# Side-chain swaps in an antibody Fv against Rad50

The antibody Fv covered a mostly helical surface of the DNA repair protein Rad50 from Aliarcobacter, where phenylalanines and methionines lay among many acidic side chains. All structures and binding changes were computational predictions, and none was checked by measurement.

Target sequence, possibly a single domain: MITIQMKLKDIIEKIMIPKSKAFLNELDEMIKNHSSSEDDLEAKKDMEYFLEELQTILKAIDNNQINDKEAEEIYEKINFMLEMHENIHLDN

Starting Fv: VH: EVQLLESGGGLVQPGGSLRLSCAASGFTFAPPSMSWVRQAPGKGLELVSDIQLSSKSSATYYSDSVKDRFTISRDDSKNTLYLQMNSLRAEDTAVYYCTVEDVFYKFYWGQGTLVTVSS VL: DIQLTQSPSSLSASVGDRVTITCRASQSLSRYGRSYVHWYQQKPGKAPKLLIYRNSTLRSGVPSRFSGSGSGTDFTLTISSLQPEDFATYYCQHSNSSTFTFGGGTKVEIK

The two are predicted to dock like this:
């Protein structure tokens, strides 16, 4: 049986972390190749924070510190971010 | 470039209604919440209403001062936030700001729209 | 529900002074969710401008003379050397995963 905690762990490890690392790599390339703006440096700091939060969630799952309700809320938030990312990206 | 554009403010008599709108654009990740914050002349900032965004549902919050009179909603297709304000009172007179909290806990603000409730 | 007590409500200072504003939250603990304090500057007729988010992270475009610190229930905004453009009202905001609230504001005036 697949628990909500297992679904959450899977989407974080297989989708969110890789996407976040890819975005961070793009920011690093932009900073390296252009004079960095304060906005680019802020975005990098924010993405590093986001990656740390994702790792914290994974650790909490492994330690049984997230109940079903909490896991469902986080899982739905992540799905919403992924859906809206596609829409916001096109608008930009 | 994140942008929040409020509209719908104006002059209305007590007991009247107004509908505020906020068009949001420019976010890298979909923001988890959108809110209305107001500021009465010479006063501080007050959270009026908040809507939490998810793929299944949305949860709403209302301050006690507006509960049962105001309704927050959003139109997913237009990325637009609304505040329906009914049974308006003089103490609702304020600049109403649309605010959005991103996934990094940064808050973005519109320029505000003035609502004046006066006879 | 989190109450924020911001102090002082007003202060007078000279250009070059170090200014400290405090914000005390009635509660900081959340079982899982994070809670943070944010700081804003507001000038008459303008929307609040975010200065500091997540307790101590400086917003892009904000001068480095602004800094935020604190944890638990006690938080501080510091302006290391007050400039003429810093005369404004400052607000703290406490947010968690479900709601947020504001302090009462601190008006900073030129002496």
């Amino acid at each position: 049986m697949i628990t909500i905690q297992m679904k959450l762990k899977d989407i974080i490890e297989k989708i969110m972390i890789p996407k976040s690392k890819a975005f961070l790599n793009e920011l690093d390339e932009m900073i390296k190749n252009h004079s960095s703006s304060e906005d680019d440096l802020e975005a990098k700091k924010d993405m590093e924070y986001f990656l740390e939060e994702l790792q914290t969630i994974l650790k909490a799952i492994d330690n049984n510190q997230i109940n079903d309700k909490e896991a469902e809320e986080i899982y739905e938030k992540i799905n919403f971010m992924l859906e809206m990312h596609e829409n916001i990206h096109l608008d930009n | 470039e994140v942008q929040l554009l409020e509209s719908g403010g104006g002059l209305v008599q007590p007991g009247g209604s107004l509908r505020l709108s906020c068009a949001a654009s420019g976010f890298t990740f979909a923001p988890p919440s959108m809110s209305w914050v107001r500021q009465a002349p010479g006063k501080g900032l007050e959270l009026v209403s908040d809507i939490q965004l998810s793929s299944k549902s949305s949860a709403t919050y209302y301050s006690d001062s507006v509960k049962d009179r105001f309704t927050i909603s959003r139109d997913d297709s237009k990325n637009t936030l609304y505040l329906q304000m009914n049974s308006l009172r003089a103490e609702d007179t304020a600049v109403y700001y649309c605010t959005v909290e991103d996934v990094f806990y940064k808050f973005y603000w519109g320029q505000g729209t003035l609502v004046t409730v006066s006879s | 529900d989190i109450q924020l007590t911001q102090s002082p409500s007003s202060l007078s200072a000279s250009v070059g002074d170090r200014v400290t504003i405090t914000c005390r939250a009635s509660q900081s603990l959340s079982r899982y969710g994070r809670s943070y304090v944010h700081w804003y500057q507001q000038k008459p007729g303008k929307a609040p401008k975010l200065l500091i988010y997540r307790n101590s992270t400086l917003r892009s475009g904000v001068p480095s003379r602004f800094s935020g610190s604190g944890s638990g229930t006690d938080f501080t905004l510091t302006i290391s050397s007050l400039q003429p453009e810093d005369f404004a009202t400052y607000y703290c905001q406490h947010s968690n995963s479900s709601t947020f609230t504001f302090g009462g504001g601190t008006k900073v005036e030129i002496k």

Binder residues carry H: (heavy) or L: (light), and target residues have no prefix. Numbering is sequential along each chain. Each mutant was built on the incumbent, the best design up to that point.

## Mutant 1

Following H:E101R, H:V103S and L:T57S, the complex showed impaired predicted binding. In CDR-H3, H:Val103 had rested against Phe50 and Met81, whereas serine reached only Met81. A small polar group probably suited this hydrophobic patch less well, although the charge reversal at H:101, which had no steady target contact, could also have mattered.

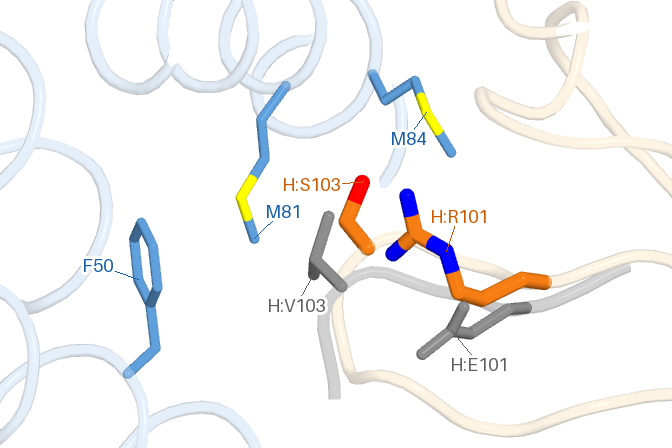
H:V103S and H:E101R with Phe50, Met81 and Met84, showing old side chains in gray, new ones in orange and target residues in blue. Each close-up shows one of several predicted models, with close polar atoms joined by dashes; the text counts only contacts that most of the models share.

## Mutant 2

The H:Y105F, L:R34W, L:R59H variant showed reduced modelled binding. L:Trp34 in CDR-L1 exchanged a salt bridge to Glu53 for packing against Phe50, Ile57 and their neighbours. L:His59 made a hydrogen bond to Glu42 in place of a salt bridge, and the pose moved. The added hydrophobic contact apparently did not repay the lost charge pairs.

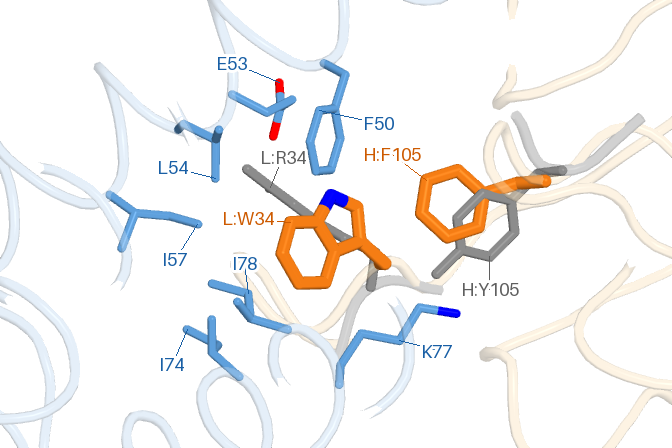
L:R34W and H:Y105F with Phe50, Glu53, Ile57 and Ile74, the old binder overlaid on the new pose.

## Mutant 3

H:T28I, H:K56N, L:Y36F and L:S98D, when placed in the incumbent, left predicted binding about where it was. H:Ile28 traded a backbone hydrogen bond to His85 for contact with Phe23, and H:Asn56 hydrogen-bonded to Glu76. L:Phe36 still lay against Tyr49, suggesting that the hydroxyl's hydrogen bond was dispensable. These swaps were not kept.

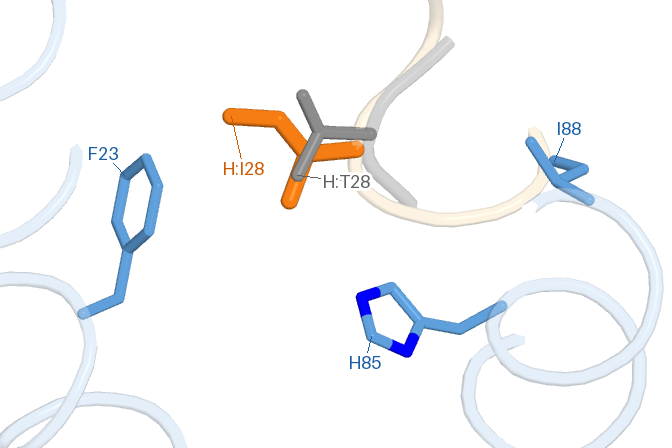
H:T28I with Phe23, His85 and Ile88.

## Mutant 4

Following H:P31E, H:L53F, H:S54T and L:Y53W, computed binding was severely impaired. The heavy-chain swaps kept their partners. Framework residue L:Tyr53 had touched Glu42 and hydrogen-bonded to Asp46, but tryptophan met Tyr49 instead, in an altered pose. The bulkier ring may have fitted poorly beside those carboxylates.

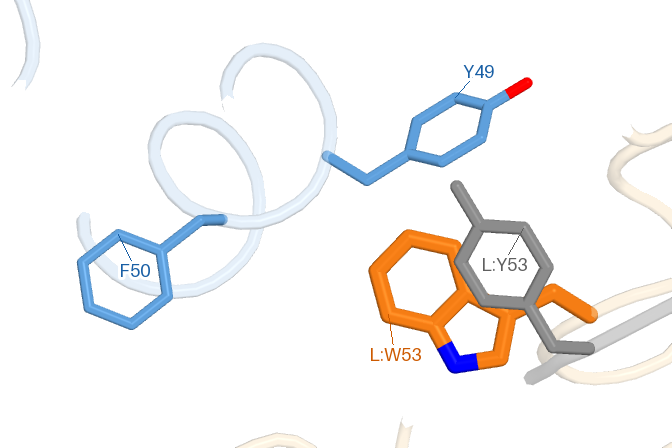
L:Y53W with Tyr49 and Phe50, the old binder overlaid on the new pose.

## Mutant 5

The H:P32S, L:G33S, L:V37I, L:T57S variant showed improved predicted binding and became the incumbent. In CDR-H1, H:Pro32 had only grazed Lys77. Serine made a backbone hydrogen bond to it, and H:Gln52 bonded to it too, while H:Phe29 gained Phe23 and H:Ala30 gained Met81.

Removing proline's rigid ring plausibly let the loop settle against the helix. The light-chain swaps made little or no contact, but their contribution was not separated, and all four swaps were carried forward.

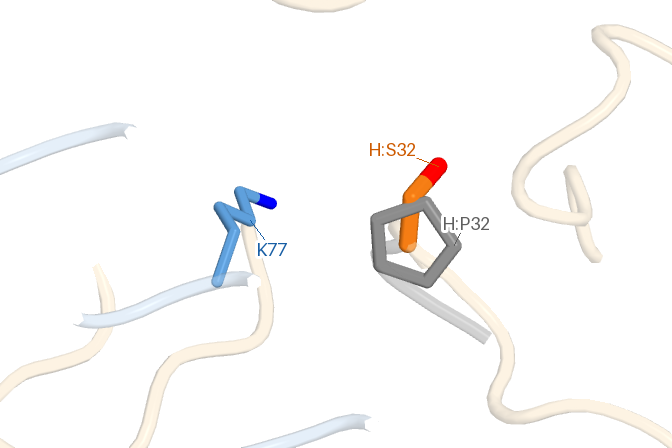
H:P32S with Lys77.

## Mutant 6

H:F29I, H:F104Y, H:Y105I and L:Y36N shifted predicted binding sharply for the worse. No reliable pose emerged, so the new contacts were unknown. Previously H:Phe29 had covered Phe23 and Met47, H:Phe104 had covered Asp46, Met47 and Phe50, and L:Tyr36 had held Tyr49. Disturbing so much aromatic packing at once was a likely cause.

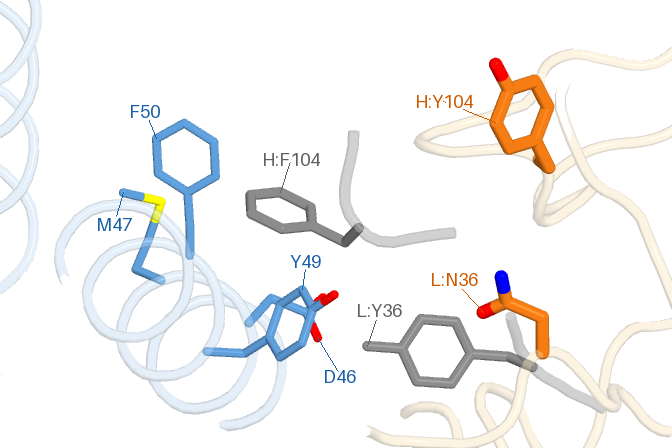
H:F104Y and L:Y36N placed on the earlier pose, with Asp46, Met47, Tyr49 and Phe50.

## Mutant 7

Following H:F27Y, L:R34E and L:Y36G, the complex showed impaired modelled binding. L:Glu34 lost the Glu53 salt bridge, as expected for like charges, and glycine left no ring to meet Tyr49. H:Tyr27 stayed peripheral. The binder repositioned, and H:Ser32 and H:Gln52 released Lys77.

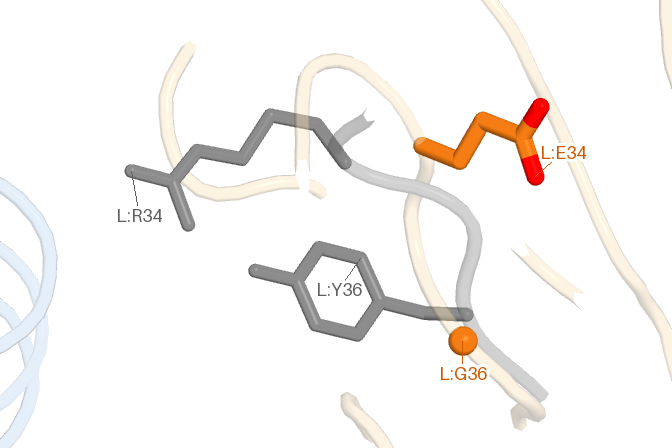
L:R34E and L:Y36G, the old binder overlaid on the new pose.

## Mutant 8

The H:F27G, H:V103T, L:R34L, L:Y53W variant showed greatly reduced predicted binding. It could not be placed with confidence, leaving the explanation tentative. Leucine lacked the charge with which L:Arg34 had paired with Glu53, and tryptophan lacked the hydroxyl that L:Tyr53 could offer Asp46. Threonine also added polarity where H:Val103 had met Met81.

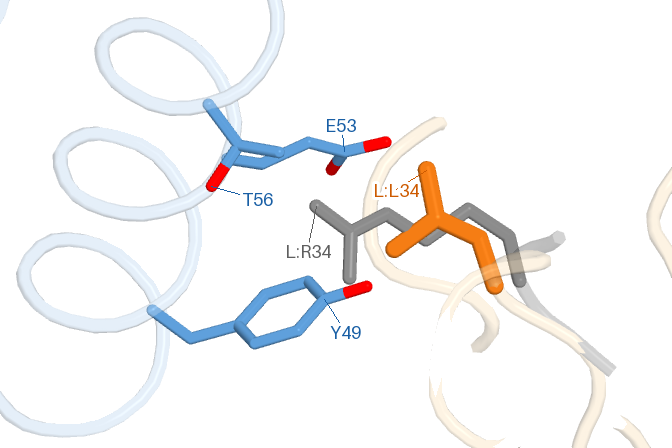
L:R34L placed on the earlier pose, with Tyr49, Glu53 and Thr56.

## Mutant 9

H:F29Y, H:S55N, L:L58N and L:S60G, when placed in the incumbent, lowered computed binding steeply. H:Tyr29 left Phe23, lodged among Met16, Met47, Phe50 and Met81, and hydrogen-bonded to Ser20. In the changed pose, H:Asn55 lost the hydrogen bonds to Glu76, L:Asn58 lost Lys45, and L:Gly60 lost Glu38, Asp39 and Glu42. One well-packed ring seemingly could not offset these polar losses on both chains.

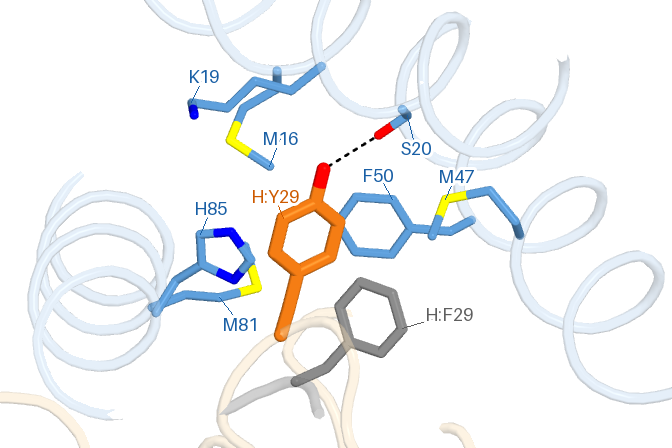
H:F29Y with Met16, Ser20, Met47, Phe50 and Met81.

## Mutant 10

Following H:S54Y, H:K56S and L:R54F, predicted binding was much weaker. Modelling gave no dependable pose. The swaps removed the cations of the H:Lys56–Glu72 and L:Arg54–Asp46 salt bridges and added bulk beside Glu76. Since mutant 3 had tolerated losing H:Lys56, the other swaps were the likelier causes.

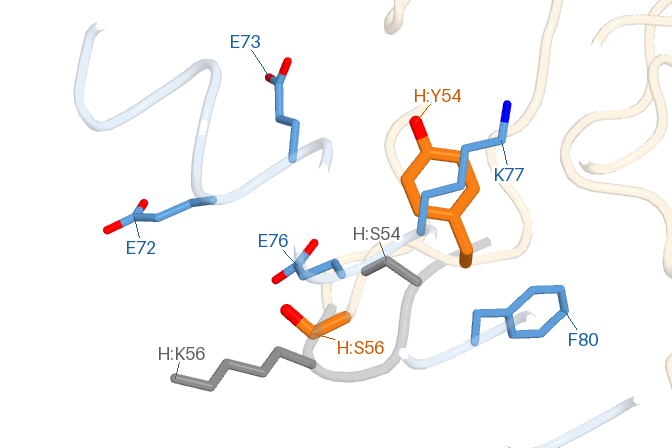
H:S54Y and H:K56S with Glu72, Glu76, Lys77 and Phe80.

## Mutant 11

The H:S32I, H:K56Y, L:R34N, L:R59K variant showed reduced modelled binding. L:Lys59 preserved the Glu42 salt bridge, but H:Tyr56 and L:Asn34 lost those to Glu72 and Glu53. H:Ile32 leaned on Phe80 instead of bonding to Lys77, and H:Gln52 and H:Leu53 also lost their Lys77 bonds as the pose moved. The new packing seemed a poor exchange for that network.

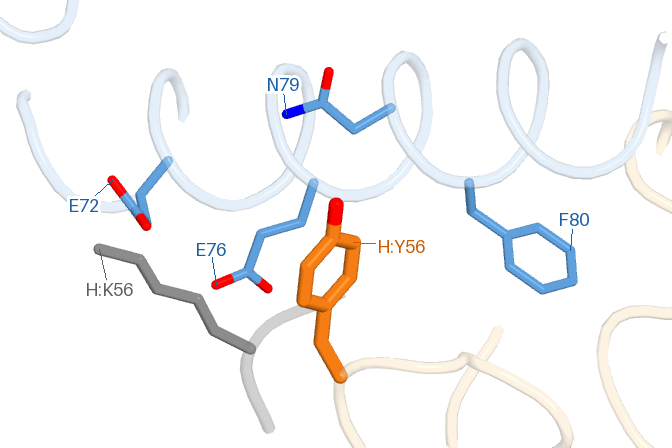
H:K56Y with Glu72, Glu76, Asn79 and Phe80.

## Mutant 12

H:L53P, H:S54D, H:S55T and H:K56R shifted predicted binding very unfavorably. This stretch of CDR-H2 had engaged Glu72, Glu76, Lys77 and Phe80, partly through its backbone. None of the replacements held a steady contact, and in the displaced pose H:Phe29 lost Phe23 and Met47. Proline may have distorted the loop, and aspartate may have repelled Glu76.

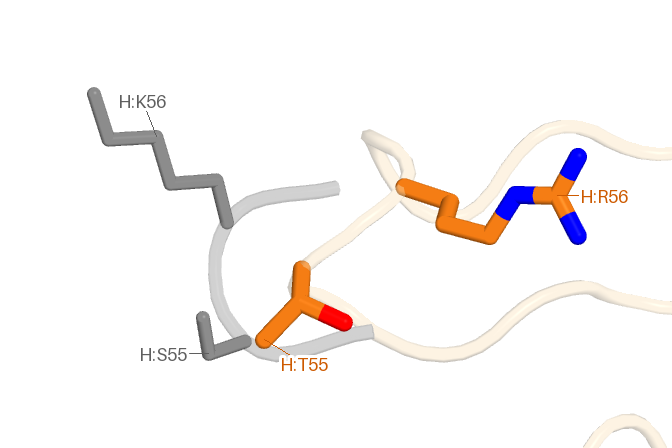
H:S55T and H:K56R, the old binder overlaid on the new pose.

## Mutant 13

Following H:S32I, L:R34N and L:Y36F, the complex showed impaired computed binding. As in mutant 11, the pose changed, H:Ile32 met Phe80, and the Glu53 bridge and the incumbent's Lys77 network were lost. L:Phe36 only brushed Tyr49. The repetition implicated the shared swaps without distinguishing between them.

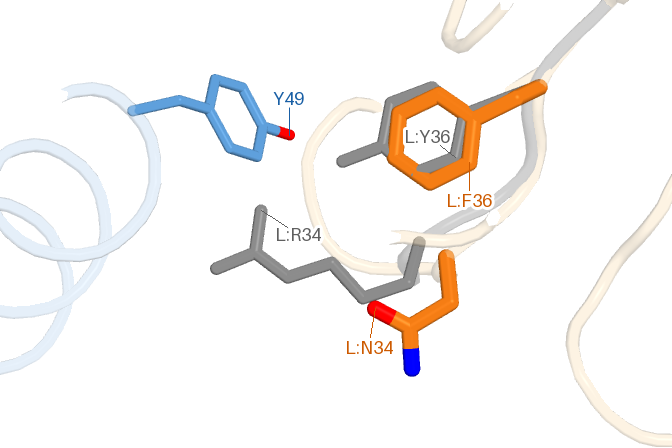
L:R34N and L:Y36F with Tyr49, the old binder overlaid on the new pose.

## Mutant 14

The H:S54G, H:K56Y, L:Y36F, L:S57T variant showed essentially unchanged predicted binding and was not kept. CDR-H2 lost the Glu72 bridge and part of its hold on Glu76. L:Phe36 stayed against Tyr49, while L:Arg31 gained Tyr49 and a salt bridge to Glu52. Light-chain gains may have balanced heavy-chain losses.

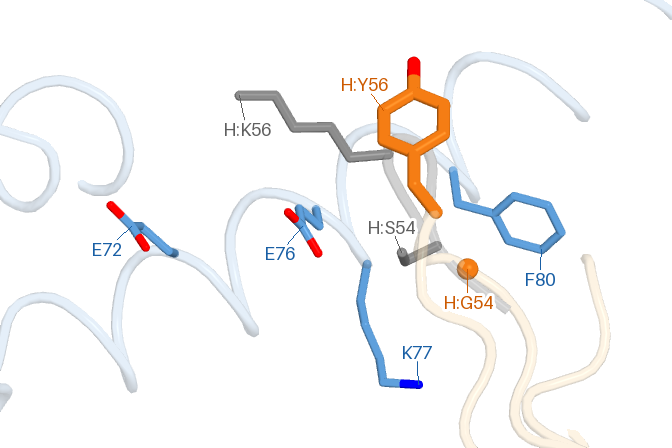
H:S54G and H:K56Y with Glu72, Glu76, Lys77 and Phe80.

## Mutant 15

H:F29M, H:K56N, H:Y105V and L:Y53Q, when placed in the incumbent, weakened modelled binding greatly. Flexible H:Met29 did not reproduce the ring's contacts with Phe23 and Met47, and L:Gln53 bonded to Glu42 instead of Asp46. H:Asn56 still reached Glu76, and H:Val105 made no lasting contact. The aromatic losses at H:29 and L:53 were the most plausible causes.

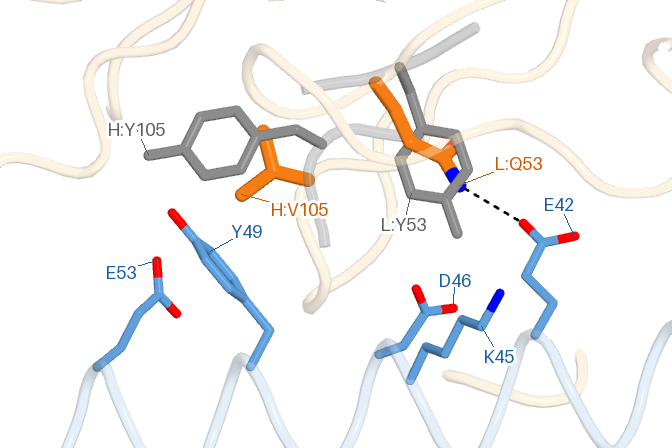
L:Y53Q and H:Y105V with Glu42, Asp46, Tyr49 and Glu53.

## Mutant 16

Following H:Y105K, L:Y36F and L:S57N, predicted binding improved, and this mutant became the incumbent. H:Tyr105 had hardly reached Tyr49, whereas lysine packed against it, as did L:Phe36. L:Asn57 remained marginal to Lys45. Elsewhere H:Val103 gained Phe50, and Phe80 exchanged H:Ala30 for H:Pro31 and H:Ser55.

Lysine's long aliphatic stem and positive tip may have suited a tyrosine surrounded by acids, although it formed no salt bridge. No swap was tested alone.

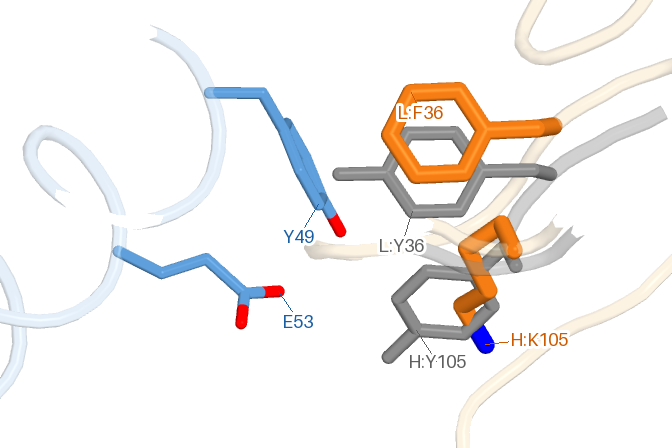
L:Y36F and H:Y105K with Tyr49 and Glu53.

## Mutant 17

The H:F27V, H:P31Y, H:S32M, L:S60R variant showed reduced predicted binding. L:Arg60 kept serine's acidic neighbours and formed a salt bridge to Asp39. However, H:Met32 and H:Gln52 lost Lys77, H:Tyr31 lost Met84, and H:Phe29 lost Phe23. Disruption around CDR-H1 probably outweighed any benefit from the new charge pair.

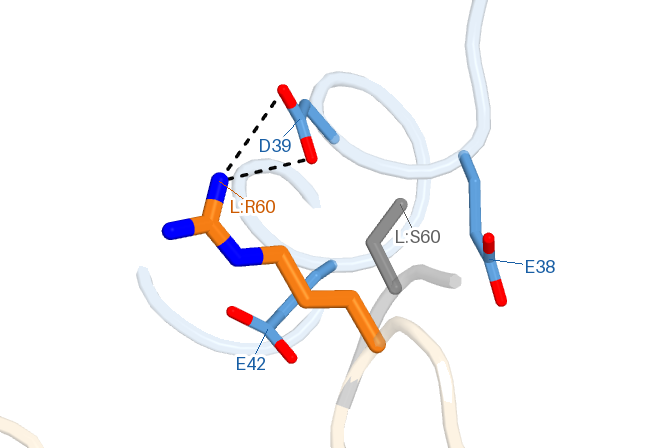
L:S60R with Glu38, Asp39 and Glu42.

## Final design and target preferences

Mutant 16 was the best design, with predicted binding far better than the start. It carried H:P32S, H:Y105K, L:G33S, L:Y36F, L:V37I and L:T57N, the last by way of serine.

Final Fv: VH: EVQLLESGGGLVQPGGSLRLSCAASGFTFAPSSMSWVRQAPGKGLELVSDIQLSSKSSATYYSDSVKDRFTISRDDSKNTLYLQMNSLRAEDTAVYYCTVEDVFKKFYWGQGTLVTVSS VL: DIQLTQSPSSLSASVGDRVTITCRASQSLSRYSRSFIHWYQQKPGKAPKLLIYRNSNLRSGVPSRFSGSGSGTDFTLTISSLQPEDFATYYCQHSNSSTFTFGGGTKVEIK

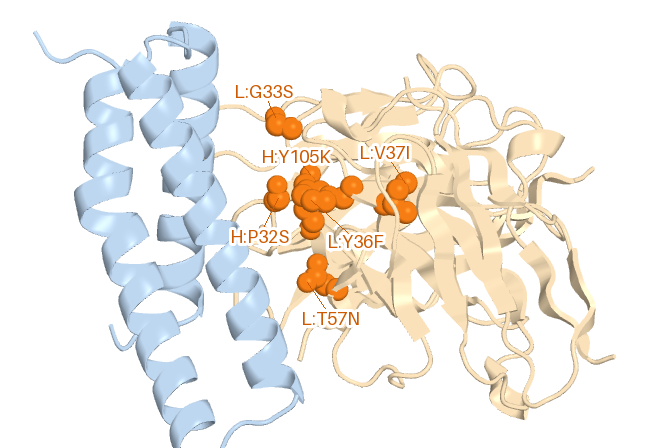
The final complex, with the target in pale blue, the binder in pale orange and side chains that differ from the start as orange spheres.

Because swaps always came in groups, the preferences at single positions are inferences. On the hydrophobic patch, the predictions favored phenylalanine at H:29 against Phe23 and at H:104 against Met47 and Phe50. Aliphatic side chains at H:30, H:31, H:53 and H:103 covered Phe80, Met81 and Met84. Around Glu76 and Lys77, they favored hydrogen bonds from small serines at H:32 and H:55, supported by H:Gln52.

On the acidic surface, they favored cations: L:Arg34 for Glu53, L:Arg54 and H:Lys106 for Asp46, and L:Arg59 for Glu42, with hydrogen bonds from L:Tyr53 and L:Ser60. Tyr49 was best served by H:Lys105 and an aromatic ring at L:36, whose hydroxyl was optional. H:Lys56 appeared replaceable.

The predictions argued against replacing H:Phe29, L:Arg34 or L:Tyr53, putting a bulky hydrophobic residue at H:32, or rewriting the CDR-H2 tip wholesale. Every mutant that did so was predicted to bind worse, even when it gained new contacts.